# Editing an antibody Fv against a Megasphaera glycosyltransferase

The target was a glycosyltransferase family 2 protein from Megasphaera, or possibly one domain of it: MNSIELSVITPAYNAGKTIGCCLDSLLQSVQQAPVESICVDDGSKDDTWDILQSYSKKYDCLRVFHKENGGVGSARSLGLSQANGNYVA

The starting antibody Fv was: VH: QVQLQQPGAELVRPGASVKLSCKASGYTFTNSFMNWFKQRPDQGLEWIGRIYITIDYIHYNQKFKDKAILTVDRSSSTAYMQLSSLTSEDSAVYYCTRIDPSSDTAGAFDYWGQGTSVTVSS VL: DVVMTQTPLSLPVSLGDQASISCRSSQTLLDSDGNNQLHWYLQKPGQSPKLLIYKASNRFSGVPDRFSGSGSGTDFTLKISRVEAEDLGVYFCSQNLGEEATFGGGTKLEIK

In silico complex, binder last:
Amino acid sequence: MNSIELSVITPAYNAGKTIGCCLDSLLQSVQQAPVESICVDDGSKDDTWDILQSYSKKYDCLRVFHKENGGVGSARSLGLSQANGNYVA
Amino acid sequence: QVQLQQPGAELVRPGASVKLSCKASGYTFTNSFMNWFKQRPDQGLEWIGRIYITIDYIHYNQKFKDKAILTVDRSSSTAYMQLSSLTSEDSAVYYCTRIDPSSDTAGAFDYWGQGTSVTVSS
Amino acid sequence: DVVMTQTPLSLPVSLGDQASISCRSSQTLLDSDGNNQLHWYLQKPGQSPKLLIYKASNRFSGVPDRFSGSGSGTDFTLKISRVEAEDLGVYFCSQNLGEEATFGGGTKLEIK
Repeated sequence: MNSIELSVITPAYNAGKTIGCCLDSLLQSVQQAPVESICVDDGSKDDTWDILQSYSKKYDCLRVFHKENGGVGSARSLGLSQANGNYVA
Repeated sequence: QVQLQQPGAELVRPGASVKLSCKASGYTFTNSFMNWFKQRPDQGLEWIGRIYITIDYIHYNQKFKDKAILTVDRSSSTAYMQLSSLTSEDSAVYYCTRIDPSSDTAGAFDYWGQGTSVTVSS
Repeated sequence: DVVMTQTPLSLPVSLGDQASISCRSSQTLLDSDGNNQLHWYLQKPGQSPKLLIYKASNRFSGVPDRFSGSGSGTDFTLKISRVEAEDLGVYFCSQNLGEEATFGGGTKLEIK
């Protein structure tokens, strides 16, 4: 346990037109920090999951997951279970 | 200030291909979606597809997946749509239009090109 | 596919009249953030469409306050309080909530 201090957890649902702007801002600000970003697609019906997968191929600090729709709390719980950081936000 | 410039007309032969251009200015090209529409006389607007330029993510309307290819040239801030195997059914006005994902208008098409009229004739 | 149905197809008016255009979607356009993802456009003769109203009720930059939008879920209305000559053309409603964008068939606003 050495390199990741913070895990940032972002749930997403039907956010295909907006999630990219959010990720661009976040990933630029943490690219040289001991931070991992975790995004959980909560069973979106639009292209949210496809966009998240495209981002994960470009950014090693981003890990993405997807599940059947269960609400923001269930998406956050999945993100927490995958977090490797010493702290979580 | 946001502008999307399209050539006014293209005359092409059946069976050929055409590459339509859409040159963007007045905003950060790479932080946007570019969308393409087809409009025939007496018909509504048909969505062809979109490209999220930041990551080259493309989604096509199933109807157009074998007809249209979307690309971009980031150095010239230009989006392209290539239409292949042209028939008279492809004669239409084709529009480019953008979505700004950081704007309150995200989801809407806030600025449009003036359209390119494509005529397919022998 | 989300089907967008506009009424009327043609709307003859006199200048200064109030105009009202209806749009119905085959599925709810209310997203999980509480926004109605229904947008209105005007296409004047020989021109490209231009955004008028986004998210059911918000006027886009430069759009006069005589334009107003209302509605929720599946039923939406665009109103023009006093029609001017520059308002003539075809009005479209649209959605872009899912994977594919769809437009209504249009309402032609024209002089009696």

HC and LC mark the binder's heavy and light chains, and numbering is sequential along each chain. Every complex described here was modeled, and every binding outcome was a prediction drawn from those models, with nothing measured.

The site combined target loops bearing Y13, K17, D46 and D47 with helices bearing G20, C21, D50, I51, Y55 and K58. The starting Fv served as the first working design, the running best against which each trial was compared.

## CDR-L3 and CDR-H2 at the acidic patch and adjoining helix

Trial 1 made LC E99->K in CDR-L3, where the glutamate had rested against target D46. The model found this version more likely to bind, and it became the working design. The lysine stayed against D46 and formed a salt bridge with target D50, while HC I55 gained contact with target I51 and S54. A positive charge probably suited this acidic patch better than a negative one.

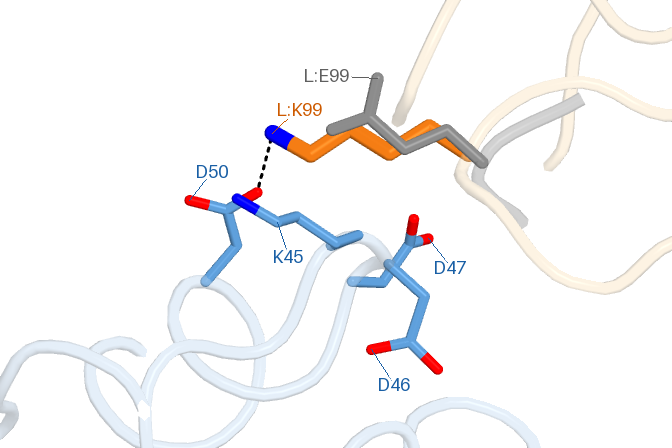
LC E99->K, with the old side chain gray, the new one orange, and target K45, D46, D47 and D50 blue. Each close-up shows one of several predicted models, with close polar atoms joined by dashes; a bond that most other predictions lack is treated as absent in the text.

Trial 2 made HC R50->D in CDR-H2. The arginine had formed a salt bridge with target D47 while lying near the like charge of target K17. Binding became far less likely, by the model. The aspartate put a negative charge beside D47, and the hydrogen bonds from HC Y57 to D47 and LC N96 to K17 disappeared. Pairing with D47 apparently mattered more than relieving repulsion from K17.

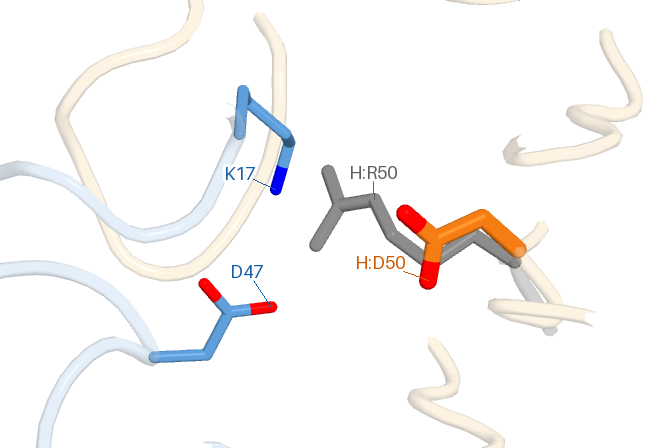
HC R50->D beside target K17 and D47.

Trial 3 tried HC I55->L, also in CDR-H2, where isoleucine had lain along target I51, S54, Y55 and K58. The variant was predicted to be less likely to bind. Leucine retained only the contact with Y55. It is the same size as isoleucine but branches farther from the backbone, so shape was the likely cause.

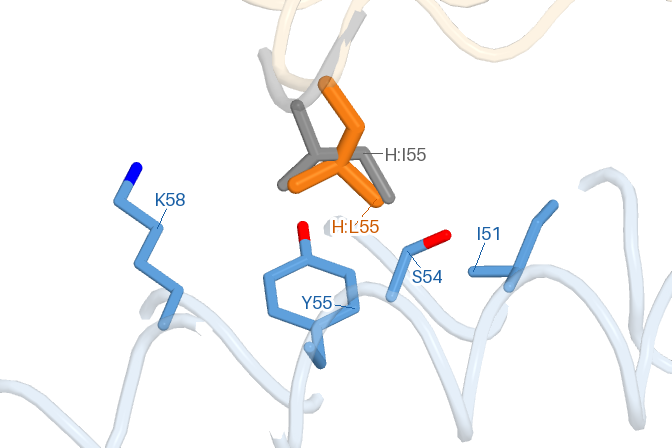
HC I55->L with target I51, S54, Y55 and K58.

## Around target K17 and the neighboring loops

Trial 4 made LC L97->R at a CDR-L3 position that only grazed target K17 and D46. The modeled likelihood of binding stayed about the same, and leucine was retained. Arginine brushed those residues and target N14 without forming a salt bridge, which suggested that a positive charge needed proper placement to help.

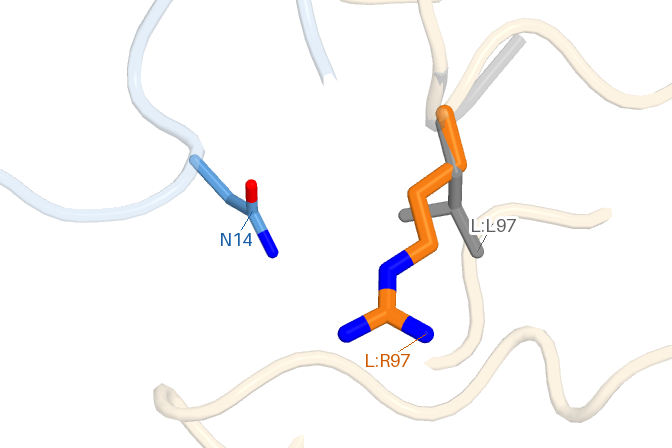
LC L97->R near target N14.

In trial 5, HC F33->L replaced a CDR-H1 ring that had pressed against target K17 and I51. By the model, this design was far less likely to bind. It could not be placed reliably on the target, leaving its new contacts unknown. The broad aromatic face may have supplied packing that leucine could not.

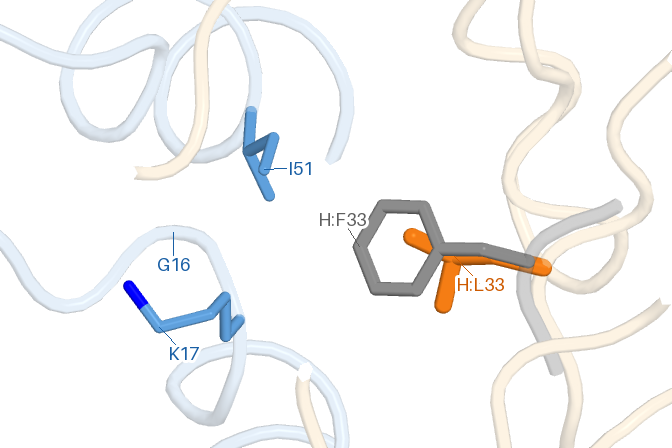
HC F33->L with target G16, K17 and I51.

Trial 6 introduced LC G98->P in CDR-L3, where the glycine had made a backbone hydrogen bond to target K17. The prediction was a design far less likely to bind, with no dependable bound arrangement to inspect. Proline restricts the backbone and lacks an amide hydrogen, so it may have disrupted a loop shape that glycine allowed.

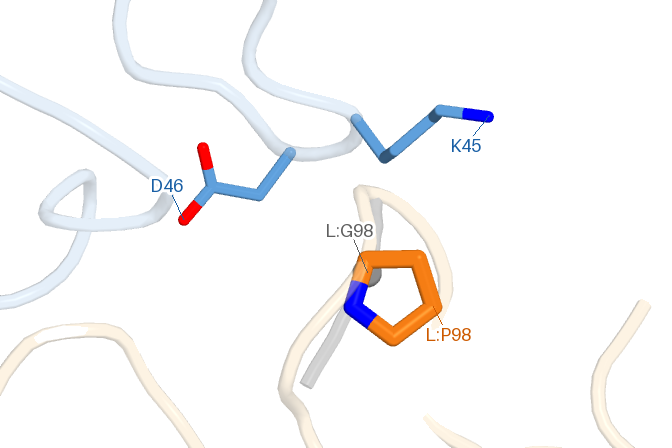
LC G98->P near target K45 and D46.

Trial 7 made LC S32->N in CDR-L1, where serine had touched target Y13. The model rated it about as likely to bind, so serine stayed. Asparagine preserved the contact and added a hydrogen bond to the Y13 backbone, perhaps gaining little more than it gave up in bonds to water.

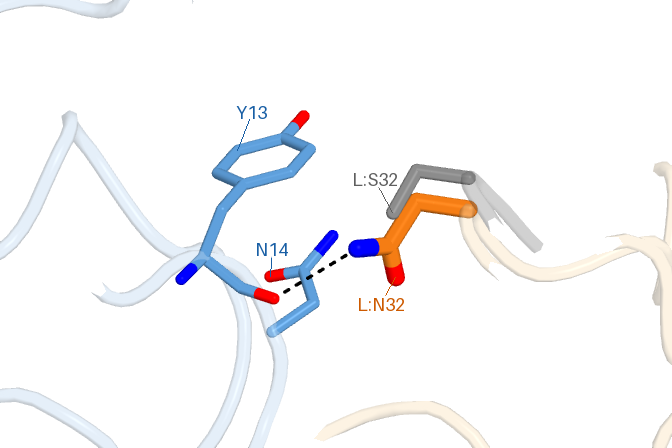
LC S32->N beside target Y13 and N14.

Trial 8 made LC K99->P, replacing the lysine that lay against target D46 and paired with target D50. This left the design less likely to bind, by the model. Proline still touched D46, but the salt bridge was gone. HC Y57 also lost its hydrogen bond to target D47, and HC I55 its contact with target I51 and S54. As in trial 1, the positive charge seemed useful, although proline's rigidity may also have mattered.

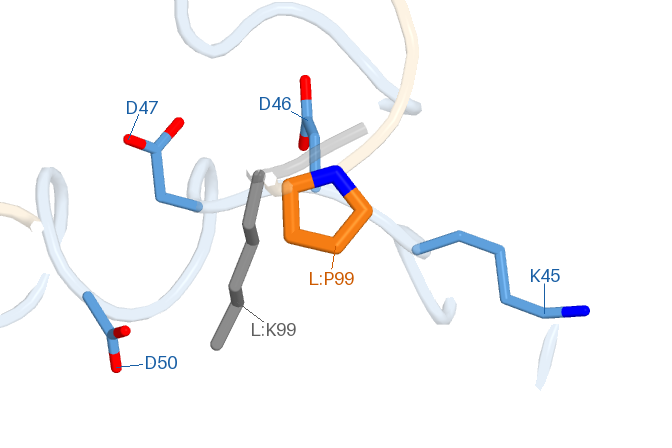
LC K99->P with target K45, D46, D47 and D50.

## CDR-H2 along the helices, and the CDR-L3 edge

Trial 9 tried HC I55->V, shortening the side chain that met target I51, S54, Y55 and K58. Binding was predicted to be more likely, and valine joined LC K99 in the working design. It packed against only S54 and Y55, while neighboring HC T54 gained a backbone hydrogen bond to target K58. Valine shares isoleucine's branch near the backbone, which leucine lacks, and its smaller size may have let the loop settle more favorably.

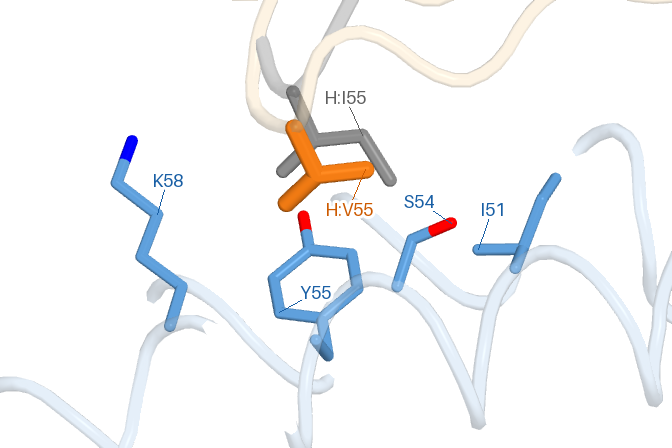
HC I55->V with target I51, S54, Y55 and K58.

Trial 10 made LC L97->F, where leucine had only skimmed target K17 and D46. The model saw essentially no change in the likelihood of binding, and the edit was dropped. Like arginine, the ring made only glancing contact with those residues and target N14, so this side chain appeared peripheral.

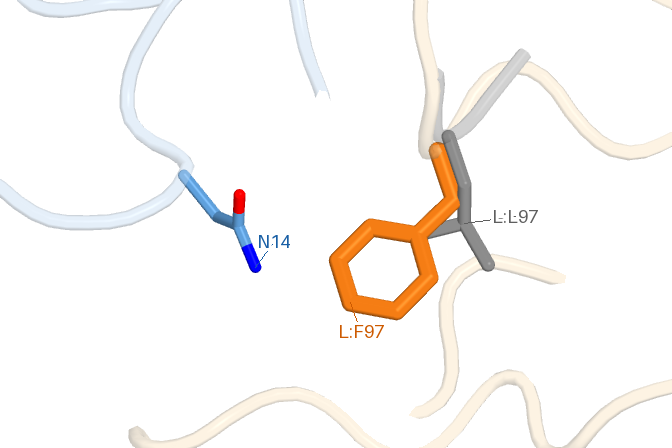
LC L97->F near target N14.

Trial 11 combined HC Y52->M in CDR-H2 with LC N96->D in CDR-L3. The tyrosine had sat against target G20, I51 and Y55 and hydrogen-bonded to Y55, while the asparagine had made a backbone hydrogen bond to target K17. Together, the edits made binding far less likely in the model. Methionine still reached I51 and Y55 but lost G20 and the hydrogen bond, and aspartate scarcely met K17. Despite new contacts elsewhere, HC R50 lost its salt bridge and HC F33 left K17. The interface seemed to have shifted, but neither edit could be blamed alone.

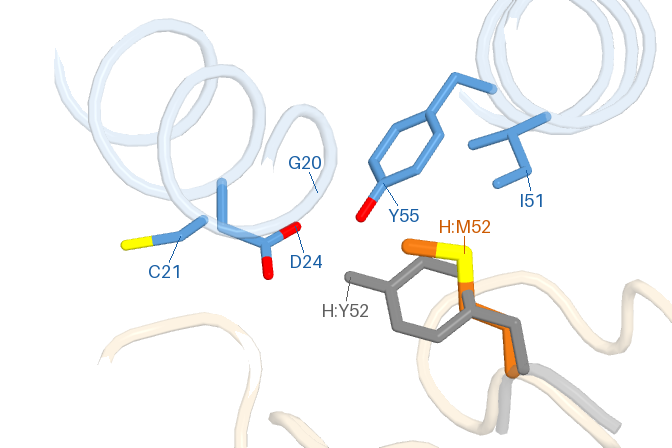
HC Y52->M with target G20, C21, D24, I51 and Y55.

Trial 12 paired HC Y52->I, at that same tyrosine, with HC S102->T in CDR-H3, where serine had touched target C21. The model judged the result far less likely to bind. Threonine held on to C21, but isoleucine reached only target I51. HC F33 lost I51, and HC Y57 lost its hydrogen bond to target D47. Removal of the tyrosine was a plausible common cause in trials 11 and 12, though neither isolated it.

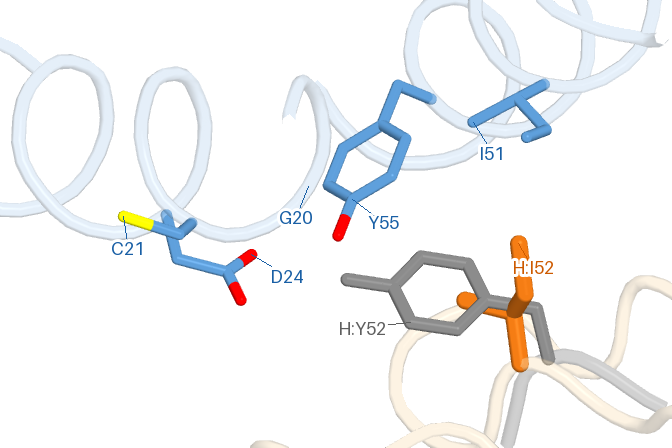
HC Y52->I with target G20, C21, D24, I51 and Y55.

## HC Y57 and target D47

Trial 13 made HC Y57->D in CDR-H2. This tyrosine had covered target D47, D50 and I51 and hydrogen-bonded to D47. The design came out far less likely to bind, by the model. Aspartate touched target I51 and S54 and hydrogen-bonded to S54, but gave up the acidic residues, and HC S102 lost target C21. Trading a ring for a negative charge beside an acidic patch was probably costly on both grounds.

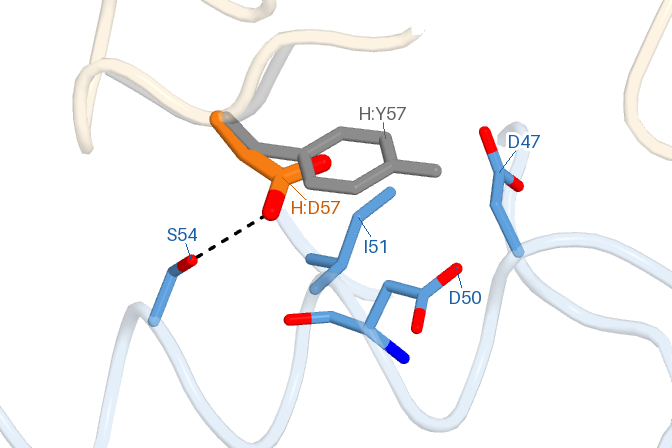
HC Y57->D with target D47, D50, I51 and S54.

Trial 14 replaced the same tyrosine through HC Y57->M. Predicted binding was less likely. Methionine maintained the packing against target D47, D50 and I51 without the hydrogen bond, and HC S102 again lost target C21. The neutral side chain and preserved packing may explain why it cost less than aspartate.

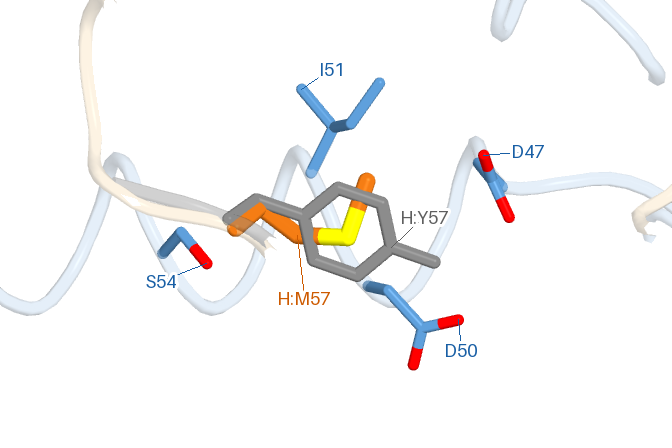
HC Y57->M with target D47, D50, I51 and S54.

Trial 15, HC Y57->F, removed just the hydroxyl from that ring. The model rated this variant less likely to bind. Phenylalanine packed against the same target residues, and only the hydrogen bond to target D47 was lost. This was the clearest indication that the hydroxyl itself contributed.

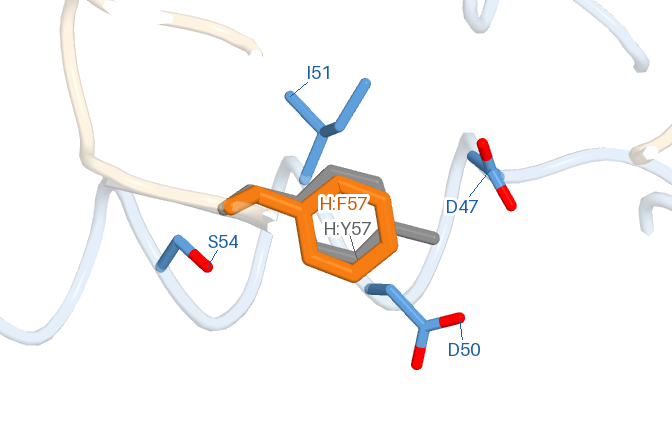
HC Y57->F with target D47, D50, I51 and S54.

## CDR-H3 and CDR-H2 near the G20 helix

Trial 16 made HC P101->Y in CDR-H3, where proline had lightly brushed target K17, T18 and C21. By the model, binding grew less likely. Tyrosine lay against target G20 and C21 and hydrogen-bonded to target D24. However, HC S102 lost C21, and HC Y52 exchanged its packing against G20 for a hydrogen bond to that residue's backbone. The large ring may have displaced its neighbors, or the loop may have needed proline's stiffness.

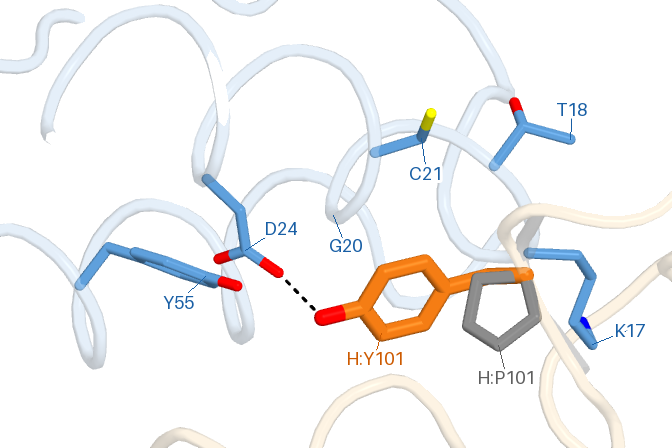
HC P101->Y with target K17, T18, G20, C21, D24 and Y55.

Trial 17 combined HC T54->S in CDR-H2 with HC I99->L in CDR-H3. The threonine had touched target Y55 and made a backbone hydrogen bond to target K58, while the isoleucine had no consistent target contact. The pair made the design more likely to bind, by the model, and both edits entered the working design. Serine kept the K58 bond and added one to target D24, and leucine reached target K17. HC Y52 moved its hydrogen bond from target Y55 to D24 and left target I51, while HC P101 settled against target T18. Either the bonds to D24 or the added packing could have helped, since the edits were not tested separately.

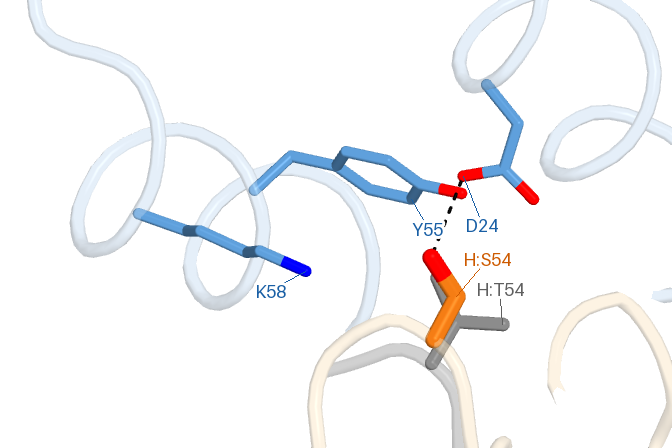
HC T54->S with target D24, Y55 and K58.

## The whole interface

The best design carried LC E99->K, HC I55->V, HC T54->S and HC I99->L. By the model, it was far more likely to bind than the starting Fv, and its interface was predicted with confidence.

Its sequence was: VH: QVQLQQPGAELVRPGASVKLSCKASGYTFTNSFMNWFKQRPDQGLEWIGRIYISVDYIHYNQKFKDKAILTVDRSSSTAYMQLSSLTSEDSAVYYCTRLDPSSDTAGAFDYWGQGTSVTVSS VL: DVVMTQTPLSLPVSLGDQASISCRSSQTLLDSDGNNQLHWYLQKPGQSPKLLIYKASNRFSGVPDRFSGSGSGTDFTLKISRVEAEDLGVYFCSQNLGKEATFGGGTKLEIK

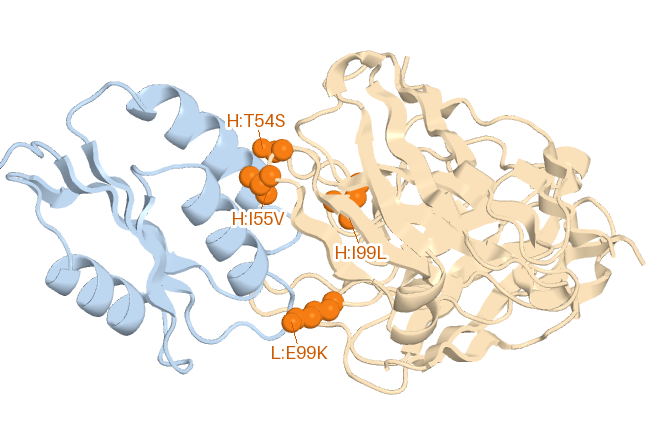
The final complex, with the target pale blue, the binder pale orange, and side chains that differ from the start as orange spheres.

At the target's acidic patch of D46, D47 and D50, the predictions favored positive side chains at LC 99 and HC 50, and a tyrosine, hydroxyl included, at HC 57. Around target K17, they favored the aromatic HC F33 and the flexible LC G98. Along the helices, they preferred a small, beta-branched valine at HC 55 and probably tyrosine at HC 52, while HC S54 and HC L99 were supported as a pair.

The predictions argued against acidic residues facing the acidic patch, proline at LC 98 or 99, leucine at HC 33 or 55, and a bulky tyrosine at HC 101. The edits tried at LC 32 and 97 made little difference. Overall, the model favored matching the target's charges and making small adjustments of shape while leaving the aromatic residues in place.